Q: Which surface does this antibody Fv cover on its target, a gammaproteobacterial sequence annotated as ADP-ribosyl-(dinitrogen reductase) hydrolase?

Target: MLEITDKIREKLKNKHNVSENMVREAFANRQGCFLKDQREKHGTIPPTHWFVSETDNGIKLKVCFIHLDGVFYIKTAYRANLSEQRIYEKYGS

Starting Fv: VH: QVQLVQSGAEVKKPGSSVKVSCKASGGTLYNYLVSWVRQAPGQGLEWMGGIVQIVDKINYAQKFQGRVTITADESTSTAYMELSSLRSEDTAVYYCARTILIKLNPFSSRFSGMGIWGQGTTVTVSS VL: QSALTQPASVSASPGQSITISCTGTSSNIGGYNEVSWYQQHPGKAPKLLIFDVSKRPSGVSHRFSGSKSGNTASLTISGLQAEDEADYYCASRAGVFVWVFGTGTKVTVL

Co-folded model of the target and the binder:
């Protein structure tokens, strides 16, 4: 089960030009594993994880989430840059 | 040790509102489910609702939907419960409680039982 | 959500064992393993005794044990002691971040 709160939905739309449907497509099309977000100094509990996947139209999307009580709570999502794509190909595939 | 310290007793008139605070010391509330539970005199425990700040999620028991508002302030490690349109039947002790967070695997966690409780706040509703 | 059903009272002599039942539905106890038990002495906040059906938090006596079958959870107190005289509540998850308590059981040590 995937949840995008109103606050996150507005952030994705206004800051990243990413729709809820793009995020759902990226989840459905995911072929790799989840990676821990190493940029968090304190490490959240539950920890933030991420993956790179494609939308149905081929947009490479980085999706960051927290998985809690059987629900994927979206923290952010945006178009993955080349560095993020390469990291995911190396460690996520 | 983590402790939950609640605001003091309140006496309210019917139709008014009350806001109870719950402050964590020695720990955080941010990544936990914080629940509000009430107990009328001589009665059992009743779950009212809860908040999980880290994912911006709030849920209410159906009985209280529309009258209860649960909020939190990460910077002060404080959760709040506000109950509006008070009636004499709302006379009770109100508790906050922090759940146990269980790690299932590297990316997944869940909540379980209410491990840490506040001391309770007595709210009396009378004319 | 209706409260989980518990017996109103249970009594036994010191040293005996008692079992408190907690009956719900497939939407709570039957569908979730997040079932917990709480002890409450008069004038005090509840204390967690059991979580996840059968697990004890640190510092809780091994005399307390829990189980469930179908829609019914059970708390067993073995070697009953005077300080066990209190009210006992079960609780169960009933949805995502949604919980429900049982009606409560007064335990009397004879």

A: It covers several strands and their adjoining loops, including I45 to H49 and F65 to K75. Binder residues are marked HC (heavy chain) or LC (light chain), and unmarked ones are the target's. Numbering is sequential along each chain. All structures and binding outcomes here are computed, not measured.

Q: Does HC F107V leave binding intact?

A: Yes, and it is predicted to improve it. In CDR-H3, the phenylalanine lies against F34, H49, H67 and F72. Valine keeps the first two and trades the others for F65, so a compact hydrophobic group probably fits this aromatic patch better. This becomes the parent sequence.

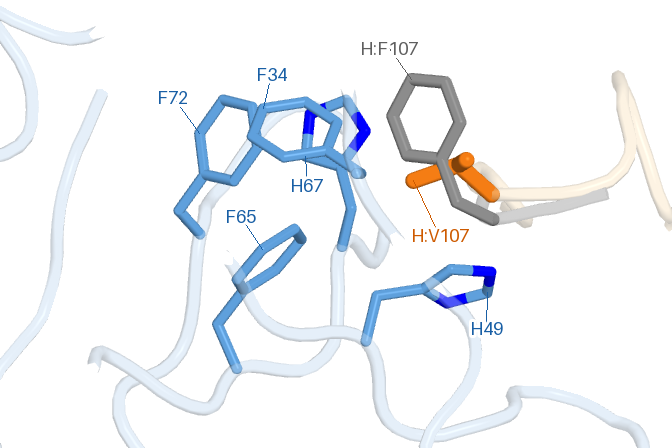
HC F107V beside F34, H49, F65, H67 and F72, with the old side chain gray, the new one orange and target residues blue. Here and below, any dashes link polar atoms that lie close in one sampled model; the text goes by what most predictions agree on, which may be fewer bonds.

Q: Does HC K103F hurt or help?

A: Neither, in the prediction. This CDR-H3 lysine only grazes I45. Phenylalanine rests against it, but HC L101 loses its own contact there, perhaps cancelling the gain. The parent sequence stays.

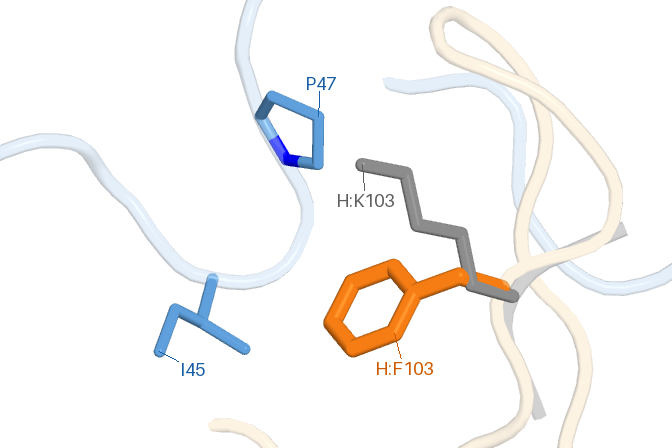
HC K103F with I45 and P47.

Q: Would HC D56G with HC F111P disrupt binding?

A: Yes, predicted binding weakens, and the pair is dropped. In CDR-H2, glycine gives up faint contacts with T5 and K7. In CDR-H3, proline touches D69 but loses phenylalanine's packing on L68 and, lacking an amide hydrogen, its backbone hydrogen bond to D69. LC R93 also loses contacts with D69. Disturbance there is a plausible cause, though neither swap appears alone.

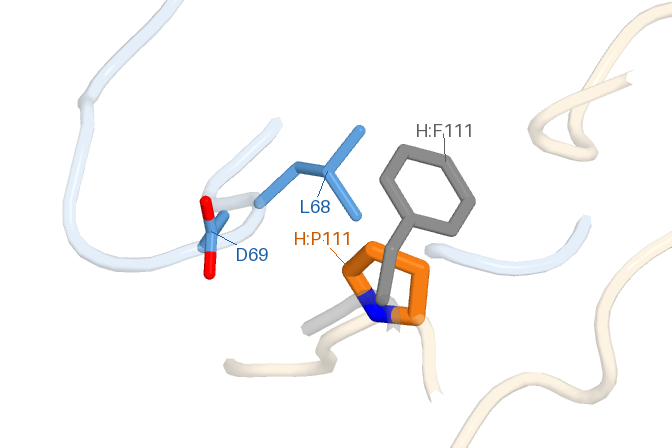
HC F111P with L68 and D69.

Q: With HC N31Y, would the binder hold on more firmly?

A: No, about as firmly, by the prediction. This CDR-H1 asparagine touches I45 and hydrogen-bonds to its backbone. Tyrosine keeps only the packing, which seems sufficient here. It is not retained.

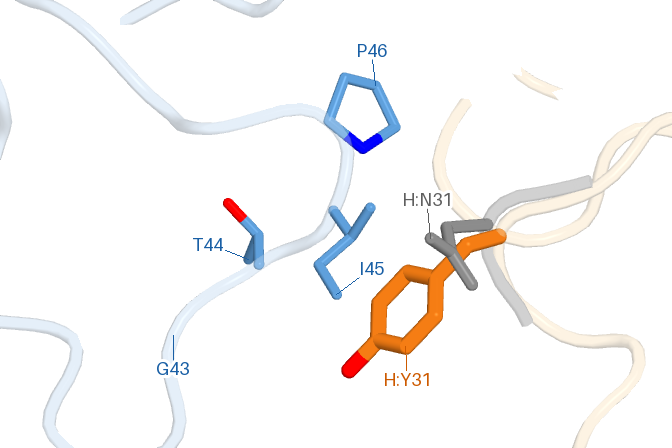
HC N31Y with G43, T44, I45 and P46.

Q: Would you expect HC S109K to destabilise the complex?

A: No, predicted stability stays the same, as does the parent sequence. Lysine loses this CDR-H3 serine's contact with P46 but preserves the backbone hydrogen bonds to H67 and D69, which may matter more.

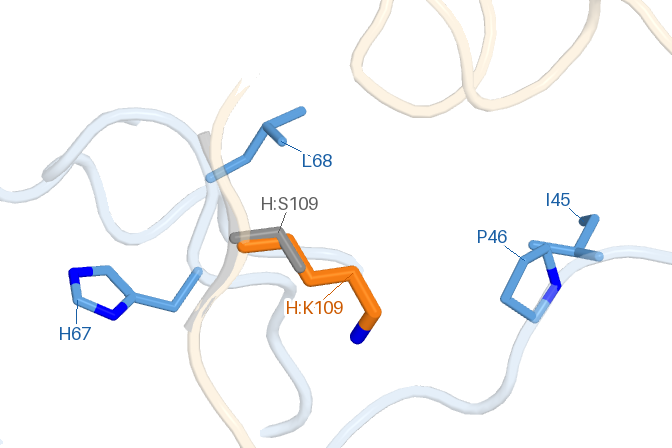
HC S109K with I45, P46, H67 and L68.

Q: Is HC K103Q worse at binding than the parent sequence?

A: No, it is predicted to be better, and is carried forward. Glutamine settles against I45, which lysine hardly reaches, while HC N31 stops packing there. An uncharged, flexible side chain may suit this nonpolar loop, since phenylalanine also reaches I45 without benefit.

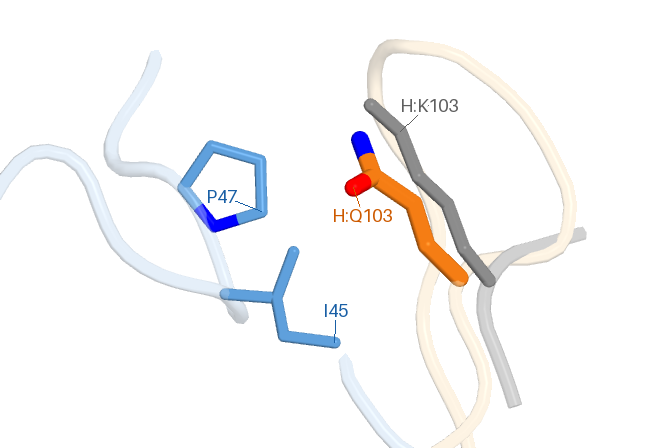
HC K103Q with I45 and P47.

Q: Does HC L101I leave binding intact?

A: Yes, predicted binding is essentially untouched. Leucine in CDR-H3 meets I45, and isoleucine adds P46. That extra hydrophobic contact is not enough to change the parent sequence.

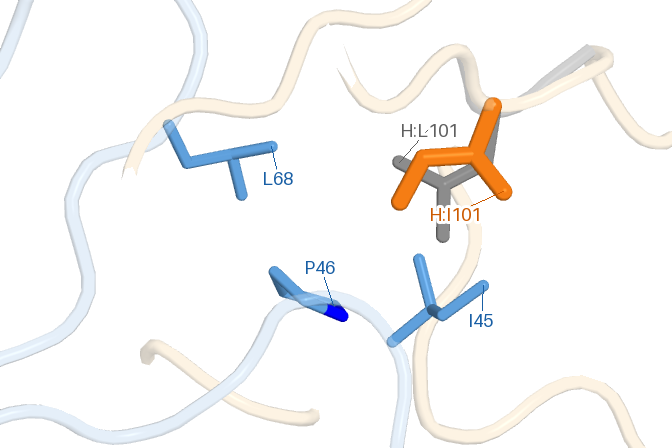
HC L101I with I45, P46 and L68.

Q: Would HC V107N disrupt binding?

A: Yes, severely in the prediction, so valine stays. Asparagine keeps H49 but loses F34 and F65. The two side chains are similar in size, which suggests this patch needs hydrophobic character as well as fit.

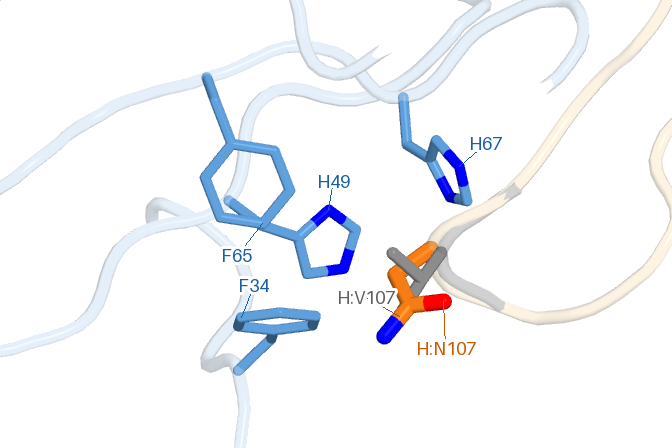
HC V107N with F34, H49, F65 and H67.

Q: Does HC L101I together with LC F97G hurt or help?

A: It is predicted to help, and both swaps enter the parent sequence. Isoleucine again adds P46. In CDR-L3, glycine gives up phenylalanine's packing on L68, D69 and Y73, merely brushing D69. Since HC L101I alone is neutral, the gain seems to need the glycine, alone or in combination. The contacts do not explain why.

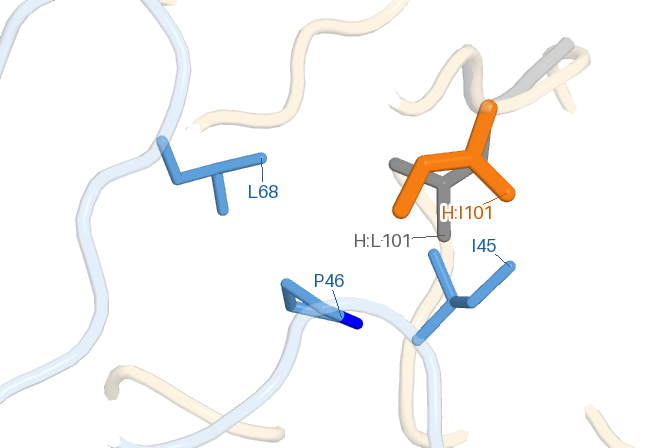
HC L101I with I45, P46 and L68.

Q: With HC I58T and LC R93K, would the binder hold on more firmly?

A: No, the predicted hold is similar, and neither is kept. HC position 58, in CDR-H2, has no stable target contact either way. In CDR-L3, lysine loses arginine's packing on D69 and hydrogen bond to its backbone, but retains the salt bridge, possibly the essential part.

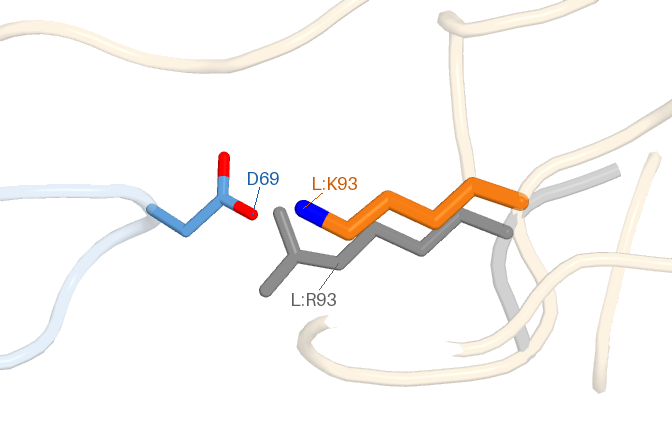
LC R93K with D69.

Q: Would you expect HC Q103K with HC V107F to destabilise the complex?

A: Yes, it is likely destabilised, so the parent sequence stands. The glutamine, now resting on P47, becomes a lysine with no lasting contact, and phenylalanine trades F65 for H67 and F72. This undoes two swaps that each helped separately.

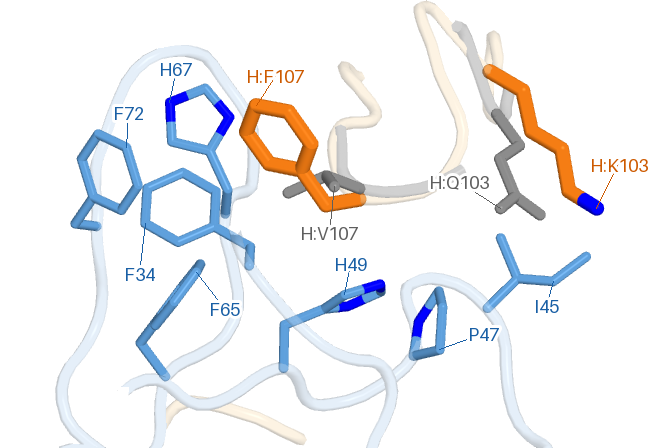
HC Q103K and HC V107F with F34, P47, H49, F65, H67 and F72.

Q: Is HC I58T alone worse than the parent sequence?

A: No, it is predicted to be equivalent and is not adopted. Neither residue engages the target, although HC Q103 slips off P47.

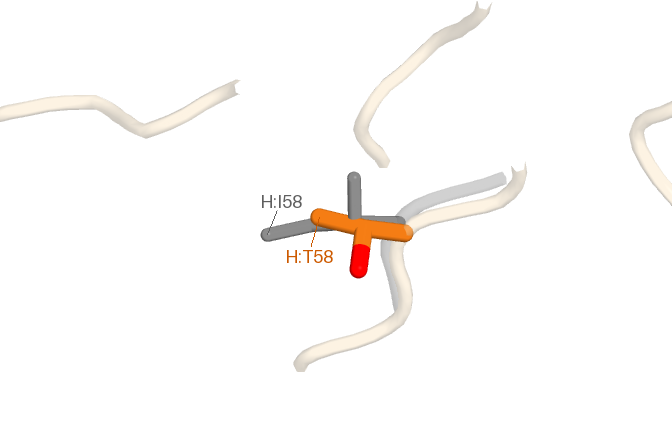
HC I58T, with no target residue near enough to draw.

Q: Does HC N31K with HC R110P leave binding intact?

A: No, predicted binding is badly impaired, and both are discarded. In the parent sequence, the asparagine bonds to the I45 backbone and the CDR-H3 arginine lies against D69. The variant has no reliably modelled arrangement, so its contacts are unknown. Proline might distort the loop, but the blame cannot be assigned.

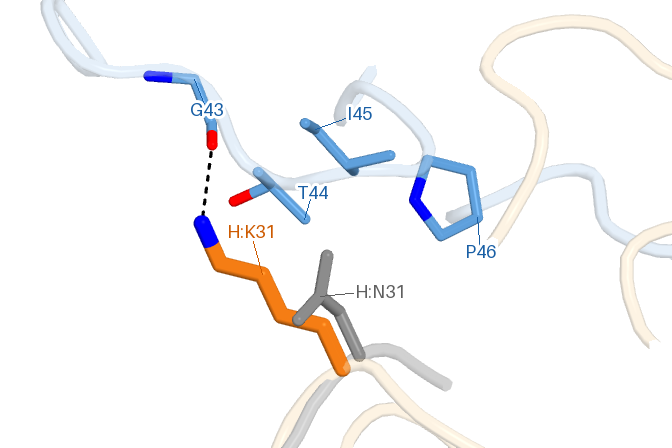
HC N31K with G43, T44, I45 and P46.

Q: Does HC Q103P with HC V107F hurt or help?

A: It hurts greatly in the prediction, and neither is kept. Proline loses glutamine's contact with P47, and phenylalanine exchanges F65 for H67. The drop exceeds that with lysine and the same phenylalanine, suggesting that proline's rigidity adds a cost.

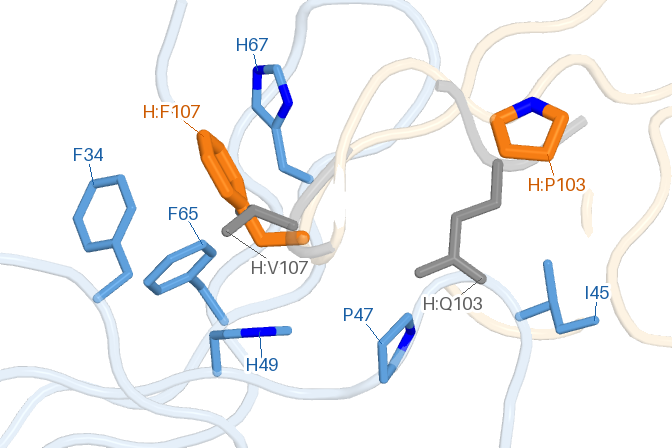
HC Q103P and HC V107F with F34, P47, H49, F65 and H67.

Q: Would HC N31Y disrupt binding in the current parent sequence?

A: Yes, predicted binding falls, so asparagine stays. Tyrosine again offers packing on I45 in place of the hydrogen bond, and this time HC V55 loses L68. The same swap was neutral earlier, so its effect apparently depends on the surrounding sequence.

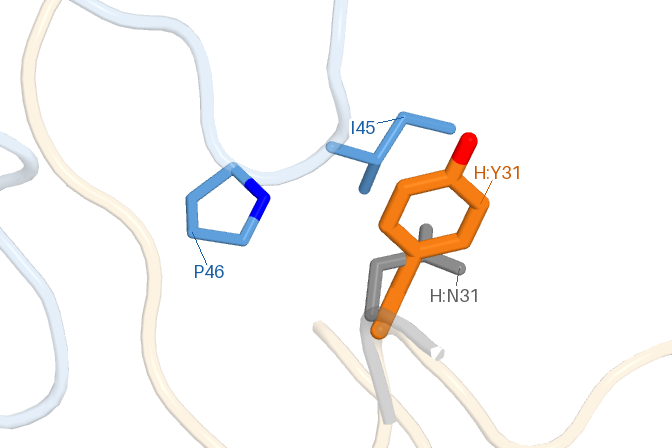
HC N31Y with I45 and P46.

Q: With HC N31A and HC S109N, would the binder hold on more firmly?

A: No, far less firmly by the prediction, and the pair is dropped. Alanine loses the bond to I45 and only skims the loop, while the new asparagine preserves serine's contacts. HC I54 and HC I101 lose P46, and HC V55 loses L68. Packing seems to loosen broadly, though the two swaps cannot be separated.

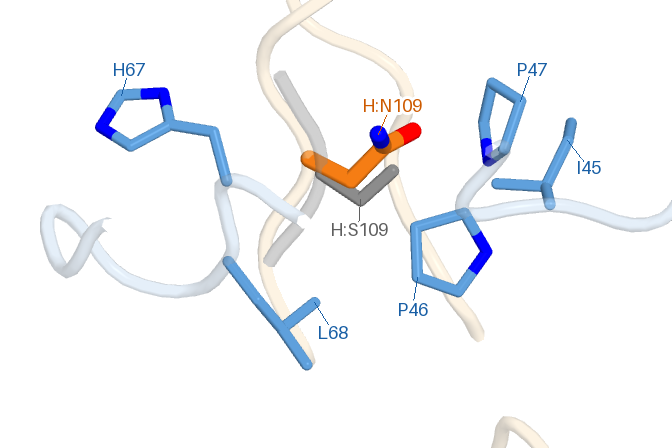
HC S109N with I45, P46, P47, H67 and L68.

Q: Would you expect HC S108I with HC R110K to destabilise the complex?

A: No, stability likely stays the same, and the parent sequence is unchanged. In CDR-H3, isoleucine still touches H67 but lacks serine's hydrogen bond. Lysine meets D69 more faintly than arginine does, while HC F111 gains packing there, perhaps compensating.

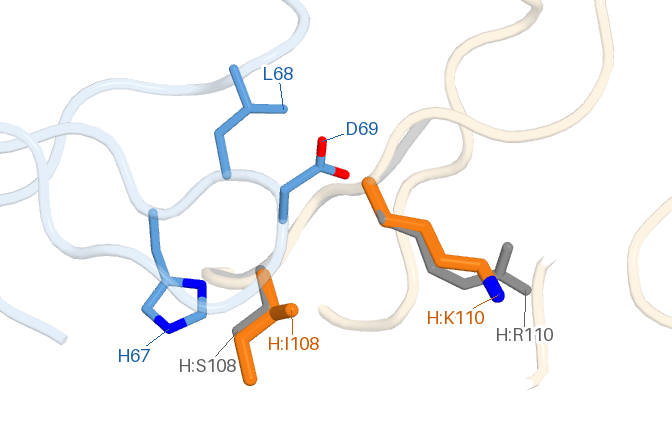
HC S108I and HC R110K with H67, L68 and D69.

Q: Is LC R93Y worse at binding than the parent sequence?

A: Yes, it is predicted to be worse and is not kept. Tyrosine loses all of arginine's contacts with D69, and LC V96 leaves V71. With lysine tolerated here, positive charge seems to be what matters.

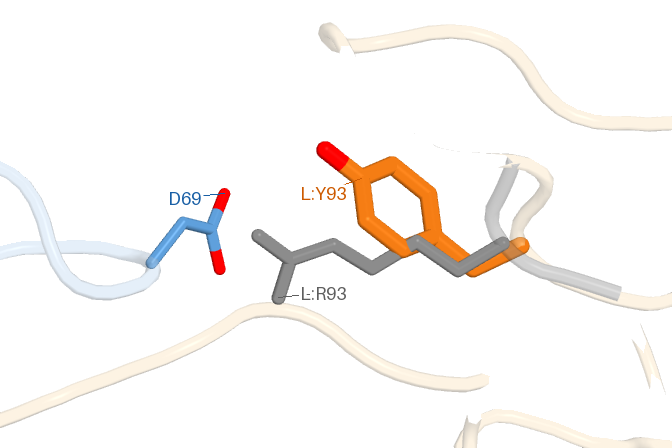
LC R93Y with D69.

Q: Which design is best overall?

A: The one carrying HC L101I, HC K103Q, HC F107V and LC F97G. It is predicted to bind far better than the starting Fv, with a confidently modelled interface.

Its sequence: VH: QVQLVQSGAEVKKPGSSVKVSCKASGGTLYNYLVSWVRQAPGQGLEWMGGIVQIVDKINYAQKFQGRVTITADESTSTAYMELSSLRSEDTAVYYCARTIIIQLNPVSSRFSGMGIWGQGTTVTVSS VL: QSALTQPASVSASPGQSITISCTGTSSNIGGYNEVSWYQQHPGKAPKLLIFDVSKRPSGVSHRFSGSKSGNTASLTISGLQAEDEADYYCASRAGVGVWVFGTGTKVTVL

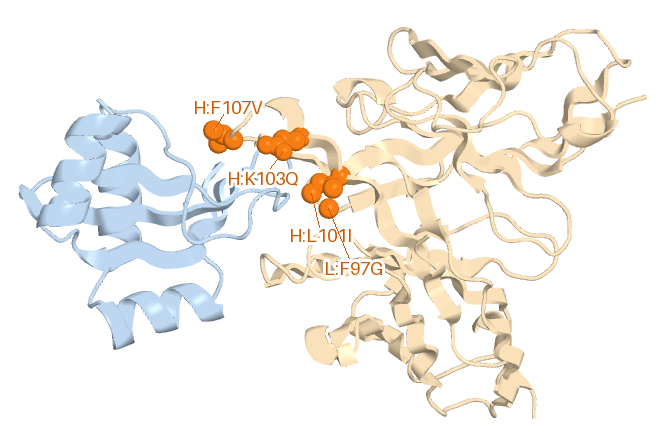
The whole final complex, with the target pale blue, the binder pale orange and the changed side chains as orange spheres.

Q: What does this target want from a binder?

A: The predictions favor a compact hydrophobic residue at HC 107 against F34, H49 and F65, and a positive charge at LC 93 facing D69. Along the I45 to P47 loop, they favor glutamine at HC 103 and a hydrogen-bonding asparagine at HC 31. Isoleucine at HC 101 with glycine at LC 97 does well, so more contact is not always better.

The modelled interface also rests on backbone hydrogen bonds from HC 106, 109 and 111 to H49, H67 and D69. HC I54 and HC V55 supply hydrophobic packing around I66, and HC K57 pairs with E3, though these three are never varied.

The predictions argue against asparagine or a bulky ring at HC 107 and against losing the charge at LC 93. New prolines at HC 103, 110 or 111 also look risky, although each appears only alongside another swap.